Scientist: The starting design is a 63-residue minibinder against a short chain dehydrogenase-like domain-containing protein from Tsuneonella.

Target: MAQAVLRIGPLPGDALDAAQVFYADWAPKARLLLQSEALSLALVINSGEFQGEGWIHSAVQELARAFSVKRVNALIGGDDAAIAATLAYLERAPGVTGQCFQVDSLSVDERAG

Starting binder: MTEPERLADEAMARLEAGETVPIVVEKDGHRISWEVPSKGESLWYKPREEVRRSLLLFLEENQ

How does it sit?

Colleague: Its second strand runs along the target's strand, with binder Arg31 and Ser33 making backbone hydrogen bonds to target Asp104 and Gln102. The following loop lies near target Ser68 and Thr97, and the second helix covers target Tyr89 through Gly95. All structures and binding outcomes here are computed, with no measured affinities behind them.

Scientist: What does L43A do in the binder's loop?

Colleague: It is predicted to be tolerated. Leu43 packs against target Val96, whereas alanine only grazes target Thr97 and Gln99. The leucine's contact seems to contribute little here.

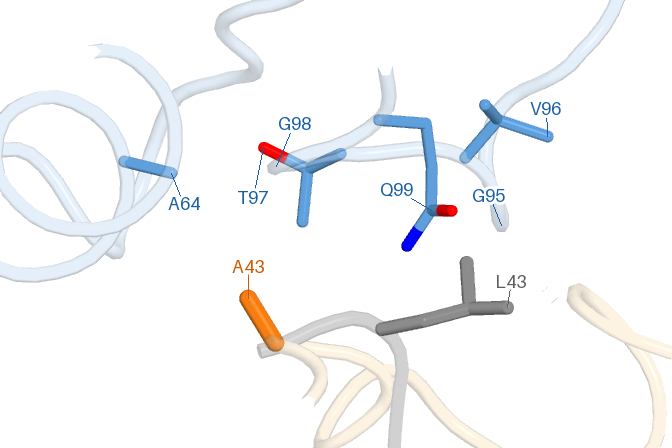
L43A near target Val96, Thr97 and Gln99, with the old side chain gray, the new one orange and target residues blue. These views use one predicted model apiece and draw its polar contacts as dashes; the text follows the consensus of the predictions, so the two can differ.

Scientist: And L57M, in the second helix?

Colleague: The predicted effect is neutral. Leu57 lies against target Tyr89 and Arg92, and the more flexible methionine keeps only Arg92.

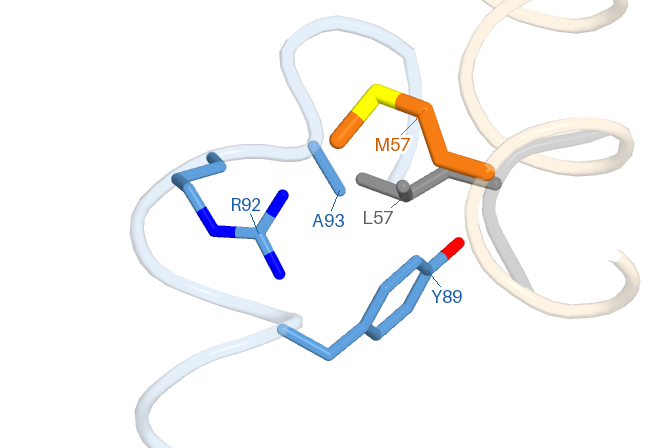
L57M beside target Tyr89 and Arg92.

Scientist: What about R31Q on the pairing strand?

Colleague: There is no predicted gain or loss. Glutamine gives up the arginine's packing on target Leu106, and binder Tyr45 leaves target Ser68. The hydrogen bond to target Asp104 survives, as a bond between backbones can when the side chain changes.

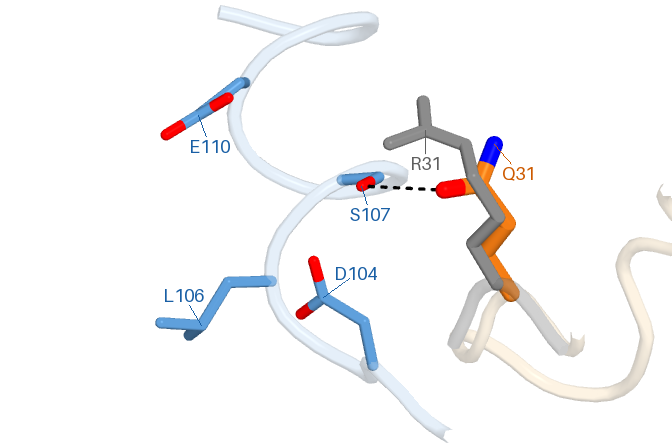
R31Q with target Asp104, Leu106 and Glu110.

Scientist: How does K46Q fare, back in the loop?

Colleague: It is level with the baseline by the score. Lys46 hydrogen-bonds to the backbone of target Ser68 and Lys70 and packs on Arg71, Gly95 and Thr97. Glutamine retains only Gly95, while binder Tyr45 and Val51 also lose their packing. The contacts don't explain why this costs so little.

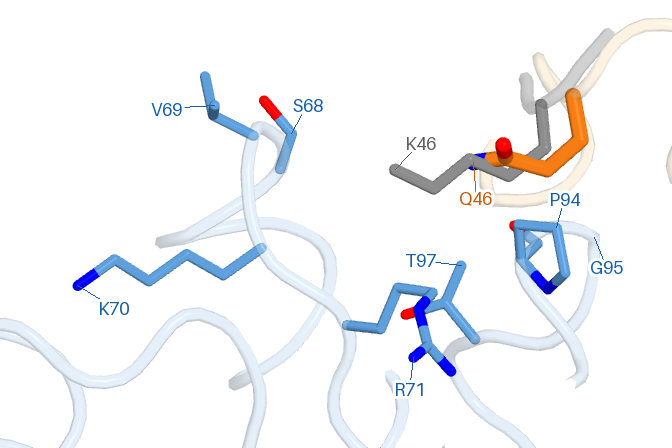
K46Q among target Ser68, Lys70, Arg71, Gly95 and Thr97.

Scientist: Suppose two neighbors change together, S42R/L43F.

Colleague: The pair is predicted to be tolerated. Ser42's hydrogen bond to the backbone of target Thr97 gives way to an arginine resting on target Arg65, which puts positive charges close together. Phe43 meets target Gln99 instead of Val96. New packing may offset the repulsion.

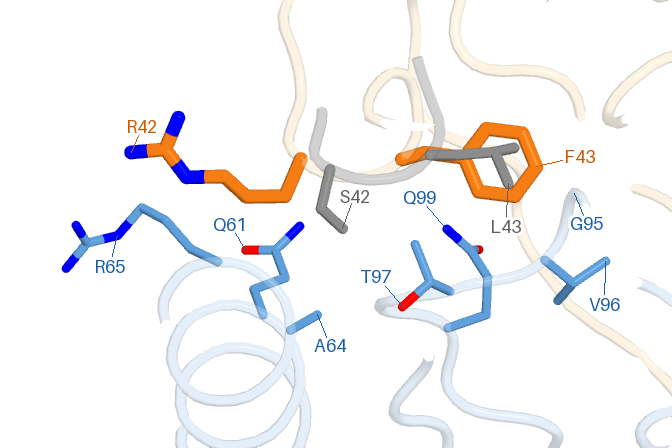
S42R/L43F near target Arg65, Val96, Thr97 and Gln99.

Scientist: What happens with S33G/E50Y?

Colleague: Predicted binding is about the same. Gly33 maintains the backbone bond to target Gln102, and Tyr50 lies on target Pro94 as the glutamate does. Both positions keep their jobs with very different side chains.

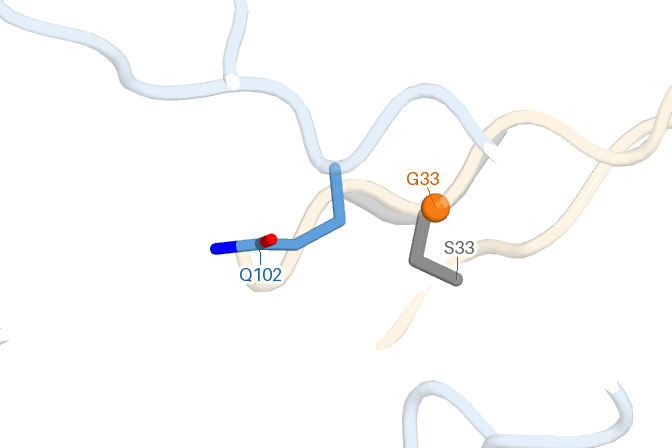
The S33G change beside target Gln102.

Scientist: And L43T/E61R, which includes a charge reversal in the helix?

Colleague: The predicted effect is again neutral. Binder residue 43 moves from target Val96 to target Gln61. Binder Glu61's salt bridge with target Arg92 disappears, and the new arginine packs on target Ala85 and Tyr89. That salt bridge appears replaceable.

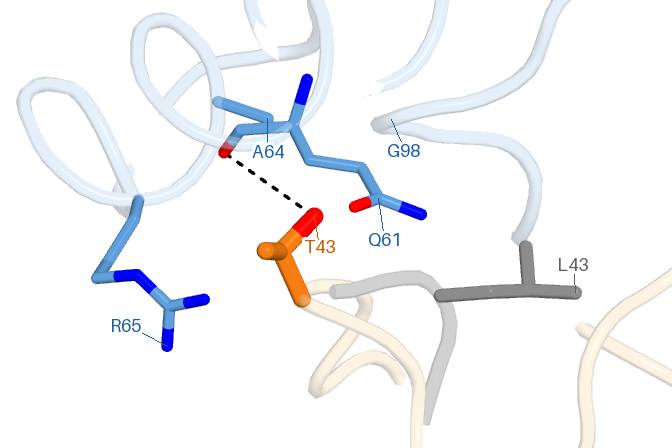
The L43T change near target Gln61, Ala64 and Arg65, with the old binder overlaid on the new pose.

Scientist: What comes of E41K/Y45F in the loop?

Colleague: This variant is neither superior nor inferior by the score. Glu41 only brushes target Gln61, and lysine finds no lasting partner. Phe45, lacking tyrosine's hydroxyl, keeps target Ser68 and adds Ala64 and Thr97. The baseline is still the starting design.

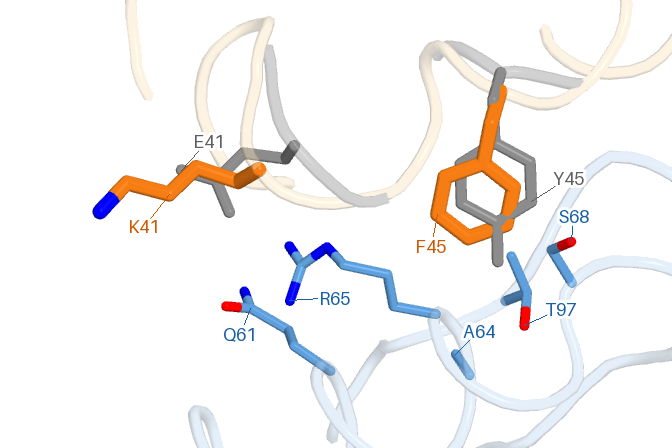
E41K/Y45F with target Gln61, Ala64, Ser68 and Thr97.

Scientist: How about S42V/L43M?

Colleague: That brings a large predicted gain and becomes the baseline. Val42 trades the serine's hydrogen bond to target Thr97 for packing on the target helix at Gln61, Ala64 and Arg65. Met43 keeps target Val96 and adds Gln99, although binder Val51 leaves target Gly95.

Plausibly, compact valine suits the alanine and the carbon stems of its polar neighbors, without the charge conflict of Arg42, while flexible methionine molds to the adjoining surface. Since they arrive together, neither can take the credit alone.

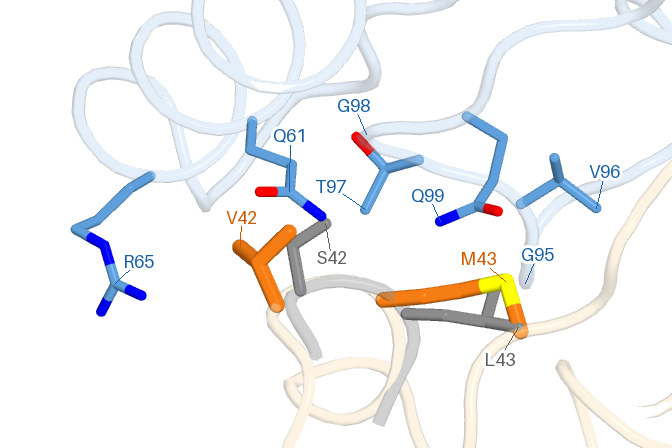
S42V/L43M against target Gln61, Arg65, Val96, Thr97 and Gln99.

Scientist: With those in place, what does E61Q do?

Colleague: It is predicted to improve binding, and it is carried forward too. In the S42V/L43M baseline, binder Glu61 hardly reaches target Arg92, whereas glutamine settles against target Tyr89. A neutral amide may suit that aromatic surface better than a carboxylate with no firm partner. Packing alone may not explain it, since arginine also reaches Tyr89 in the earlier L43T/E61R variant without a predicted gain.

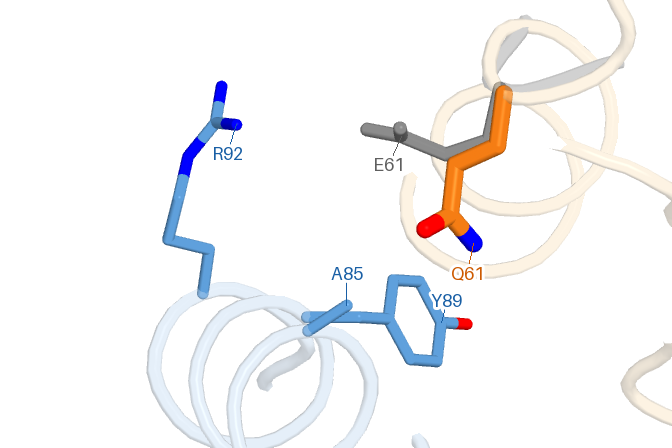
E61Q beside target Ala85, Tyr89 and Arg92.

Scientist: What about M43L/L55Y, in the loop and second helix?

Colleague: The predicted effect is strongly negative. Leu43 touches target Val96 and Gln99 just as methionine does, and residue 55 only skims target Tyr89 before and after.

The shifts are elsewhere. Binder Ile32 loses target Phe101, and binder Gln61 loses target Tyr89. Binder Glu41 exchanges a hydrogen bond to target Gln61 for a salt bridge with Arg65, while binder Val42 and Val51 pick up target Thr97 and Gly95. The bulky tyrosine might disturb how the binder sits, or methionine might fit better, but this variant cannot separate the two.

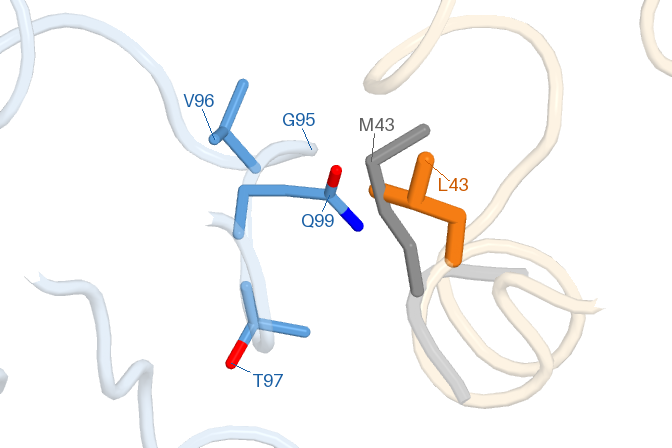
The M43L change near target Val96 and Gln99.

Scientist: And E26D/R31N, on the first and second strands?

Colleague: It is predicted to impair binding severely. In the baseline, Glu26 has only a glancing contact with target Leu106. Arg31 bonds to the backbone of target Asp104, packs on Leu106 and now forms a salt bridge with Glu110. The variant yields no reliable pose, so its contacts are unknown. Aspartate and asparagine are both shorter and less inclined to form strands, which could weaken this edge of the binder.

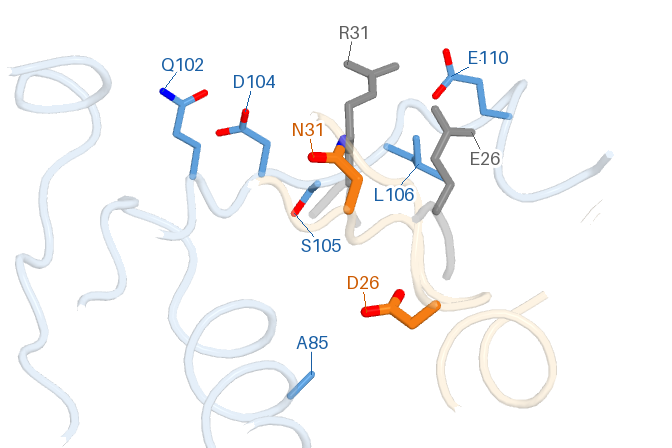
E26D/R31N with target Asp104, Leu106 and Glu110.

Scientist: What does W34F do, one aromatic for another?

Colleague: This single change gives a large predicted loss. Trp34 packs on target Val96, Gln99 and Phe101 and hydrogen-bonds to Gln99. The smaller phenylalanine has no ring nitrogen to donate that bond, and it loses Val96 as well. Binder Ile32 shifts from target Phe101 to Val103, and binder His30 gains target Asp79 and Ser105, evidently without compensating. The site seems to want tryptophan's breadth, its hydrogen bond, or both.

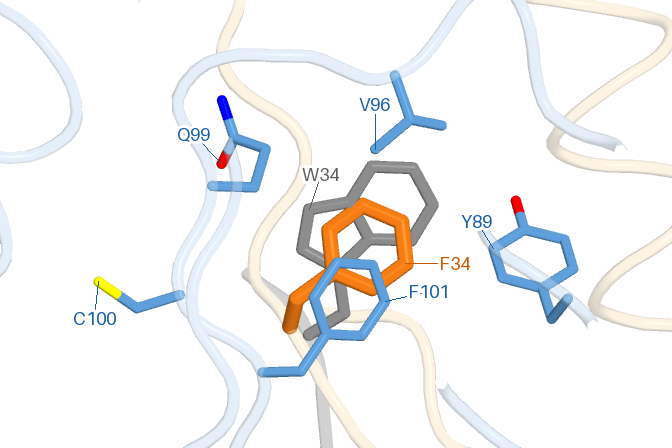
W34F among target Val96, Gln99 and Phe101.

Scientist: How does K46R compare with the baseline?

Colleague: It is predicted to be tolerated. Arginine keeps target Gly95 and Thr97, drops Arg71, and hydrogen-bonds to the backbone of Pro94 rather than Ser68 and Lys70. Taken with the glutamine variant, this suggests that the lysine's particular bonds are dispensable.

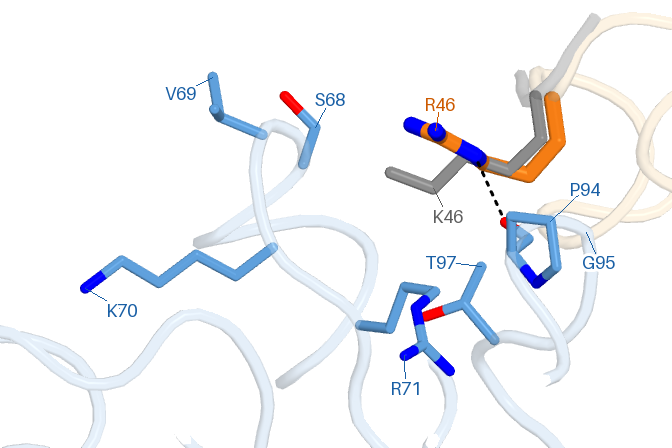
K46R with target Ser68, Lys70, Pro94, Gly95 and Thr97.

Scientist: And L55I on its own?

Colleague: Predicted binding holds steady. Both side chains make only marginal contact with target Tyr89, so an aliphatic swap of equal size probably leaves the interface undisturbed.

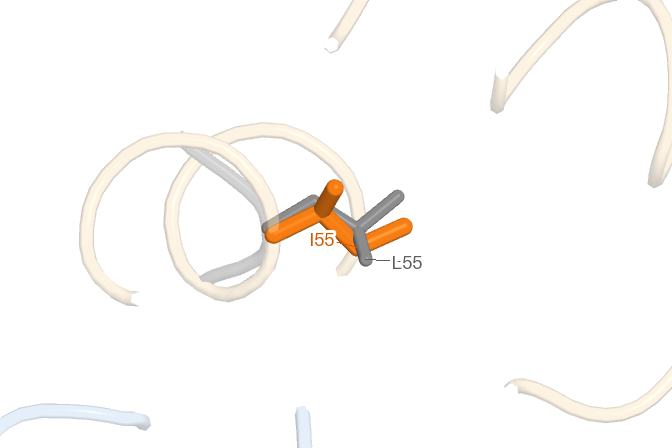
L55I, with no target residue near enough to be drawn.

Scientist: What about H30R, at the start of the pairing strand?

Colleague: It roughly ties by the score. His30 rests on target Ala81 and Ala82, and the longer arginine extends to Ala85. Binder Ile32 gains target Val103 while binder Gln61 loses target Tyr89, so the shifts may cancel.

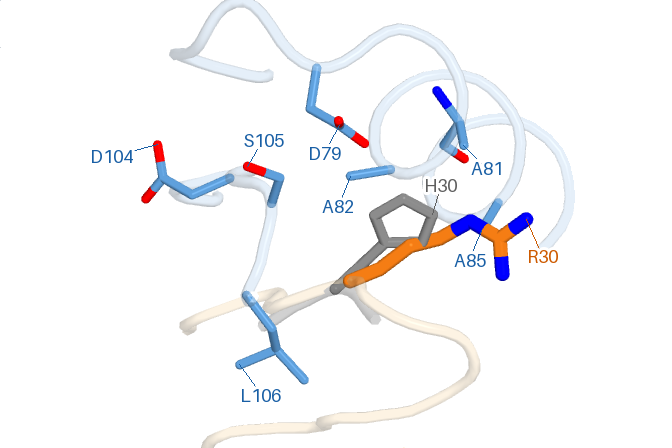
H30R near target Ala81, Ala82 and Ala85.

Scientist: Does I32L make a difference?

Colleague: The predicted effect is neutral. Leucine preserves the isoleucine's packing on target Phe101 and adds Thr86 and Val103. Either seems to suit this largely nonpolar patch, and the change is not kept.

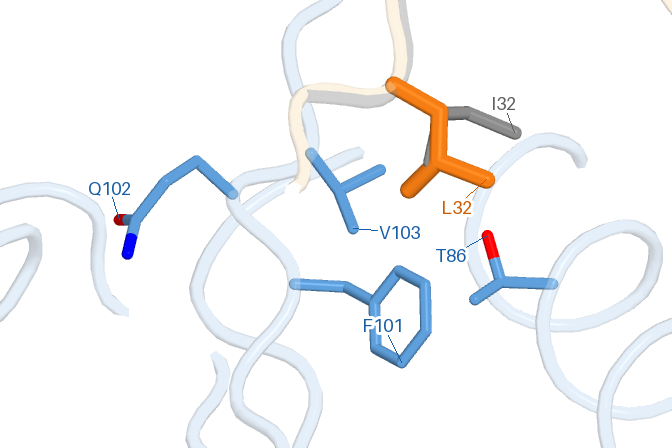
I32L against target Thr86, Phe101 and Val103.

Scientist: And R31Q/F58I, on the strand and second helix?

Colleague: It is predicted to be very damaging. Gln31 keeps the backbone bond to target Asp104 but loses Leu106 and the Glu110 salt bridge. Phe58 spans target Tyr89 and Phe101, whereas isoleucine reaches only Tyr89. Binder Ser54 and Gln61 also lose their packing on target Gly95 and Tyr89, respectively.

Removing a ring from that aromatic cluster is a plausible cause, given that R31Q alone is tolerated in the starting design. However, Arg31 has no salt bridge to lose there, so either change could contribute.

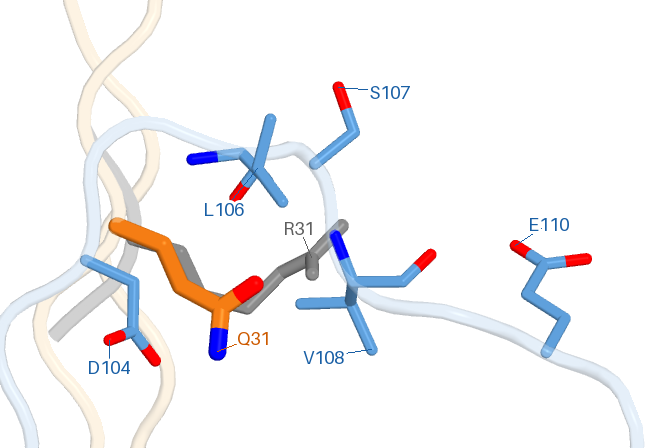
The R31Q change beside target Asp104, Leu106 and Glu110.

Scientist: Which design comes out best overall?

Colleague: The one carrying S42V/L43M/E61Q. It is far superior to the start by the score, and its predicted interface is confident.

Final binder: MTEPERLADEAMARLEAGETVPIVVEKDGHRISWEVPSKGEVMWYKPREEVRRSLLLFLEQNQ

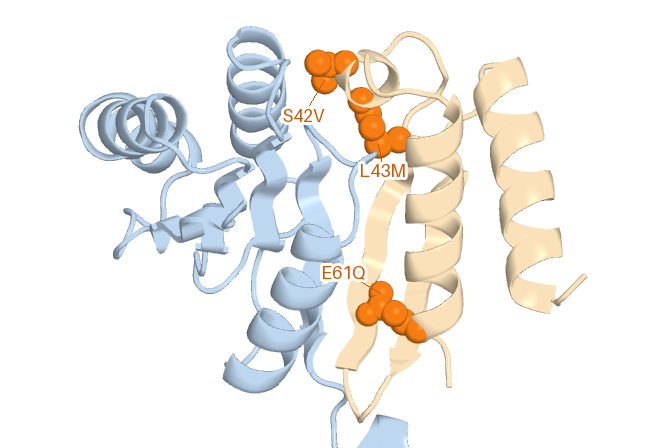
The final complex, with the target pale blue, the binder pale orange and the S42V/L43M/E61Q side chains as orange spheres.

Scientist: So what does this target want from a binder?

Colleague: The predictions favor a strand whose backbone pairs with target Gln102, Asp104 and Leu106, with tryptophan at binder position 34 covering target Val96, Gln99 and Phe101. Beside it, the best design has a branched nonpolar residue at 32 and an aromatic ring at 58 spanning target Tyr89 and Phe101. In the binder's loop they favor compact Val42 against the target helix together with flexible Met43, and at binder position 61 a neutral glutamine near target Tyr89.

Binder positions 30, 33, 46, 50 and 57 accept the substitutions tried, and extra contacts alone do not ensure a predicted gain. The predictions argue against shrinking Trp34 to phenylalanine and against the pairs M43L/L55Y, E26D/R31N and R31Q/F58I. Until those pairs are separated, the cautious choice is to keep the binder's Glu26, long positive Arg31, Met43 and aromatic Phe58, with leucine or isoleucine at 55.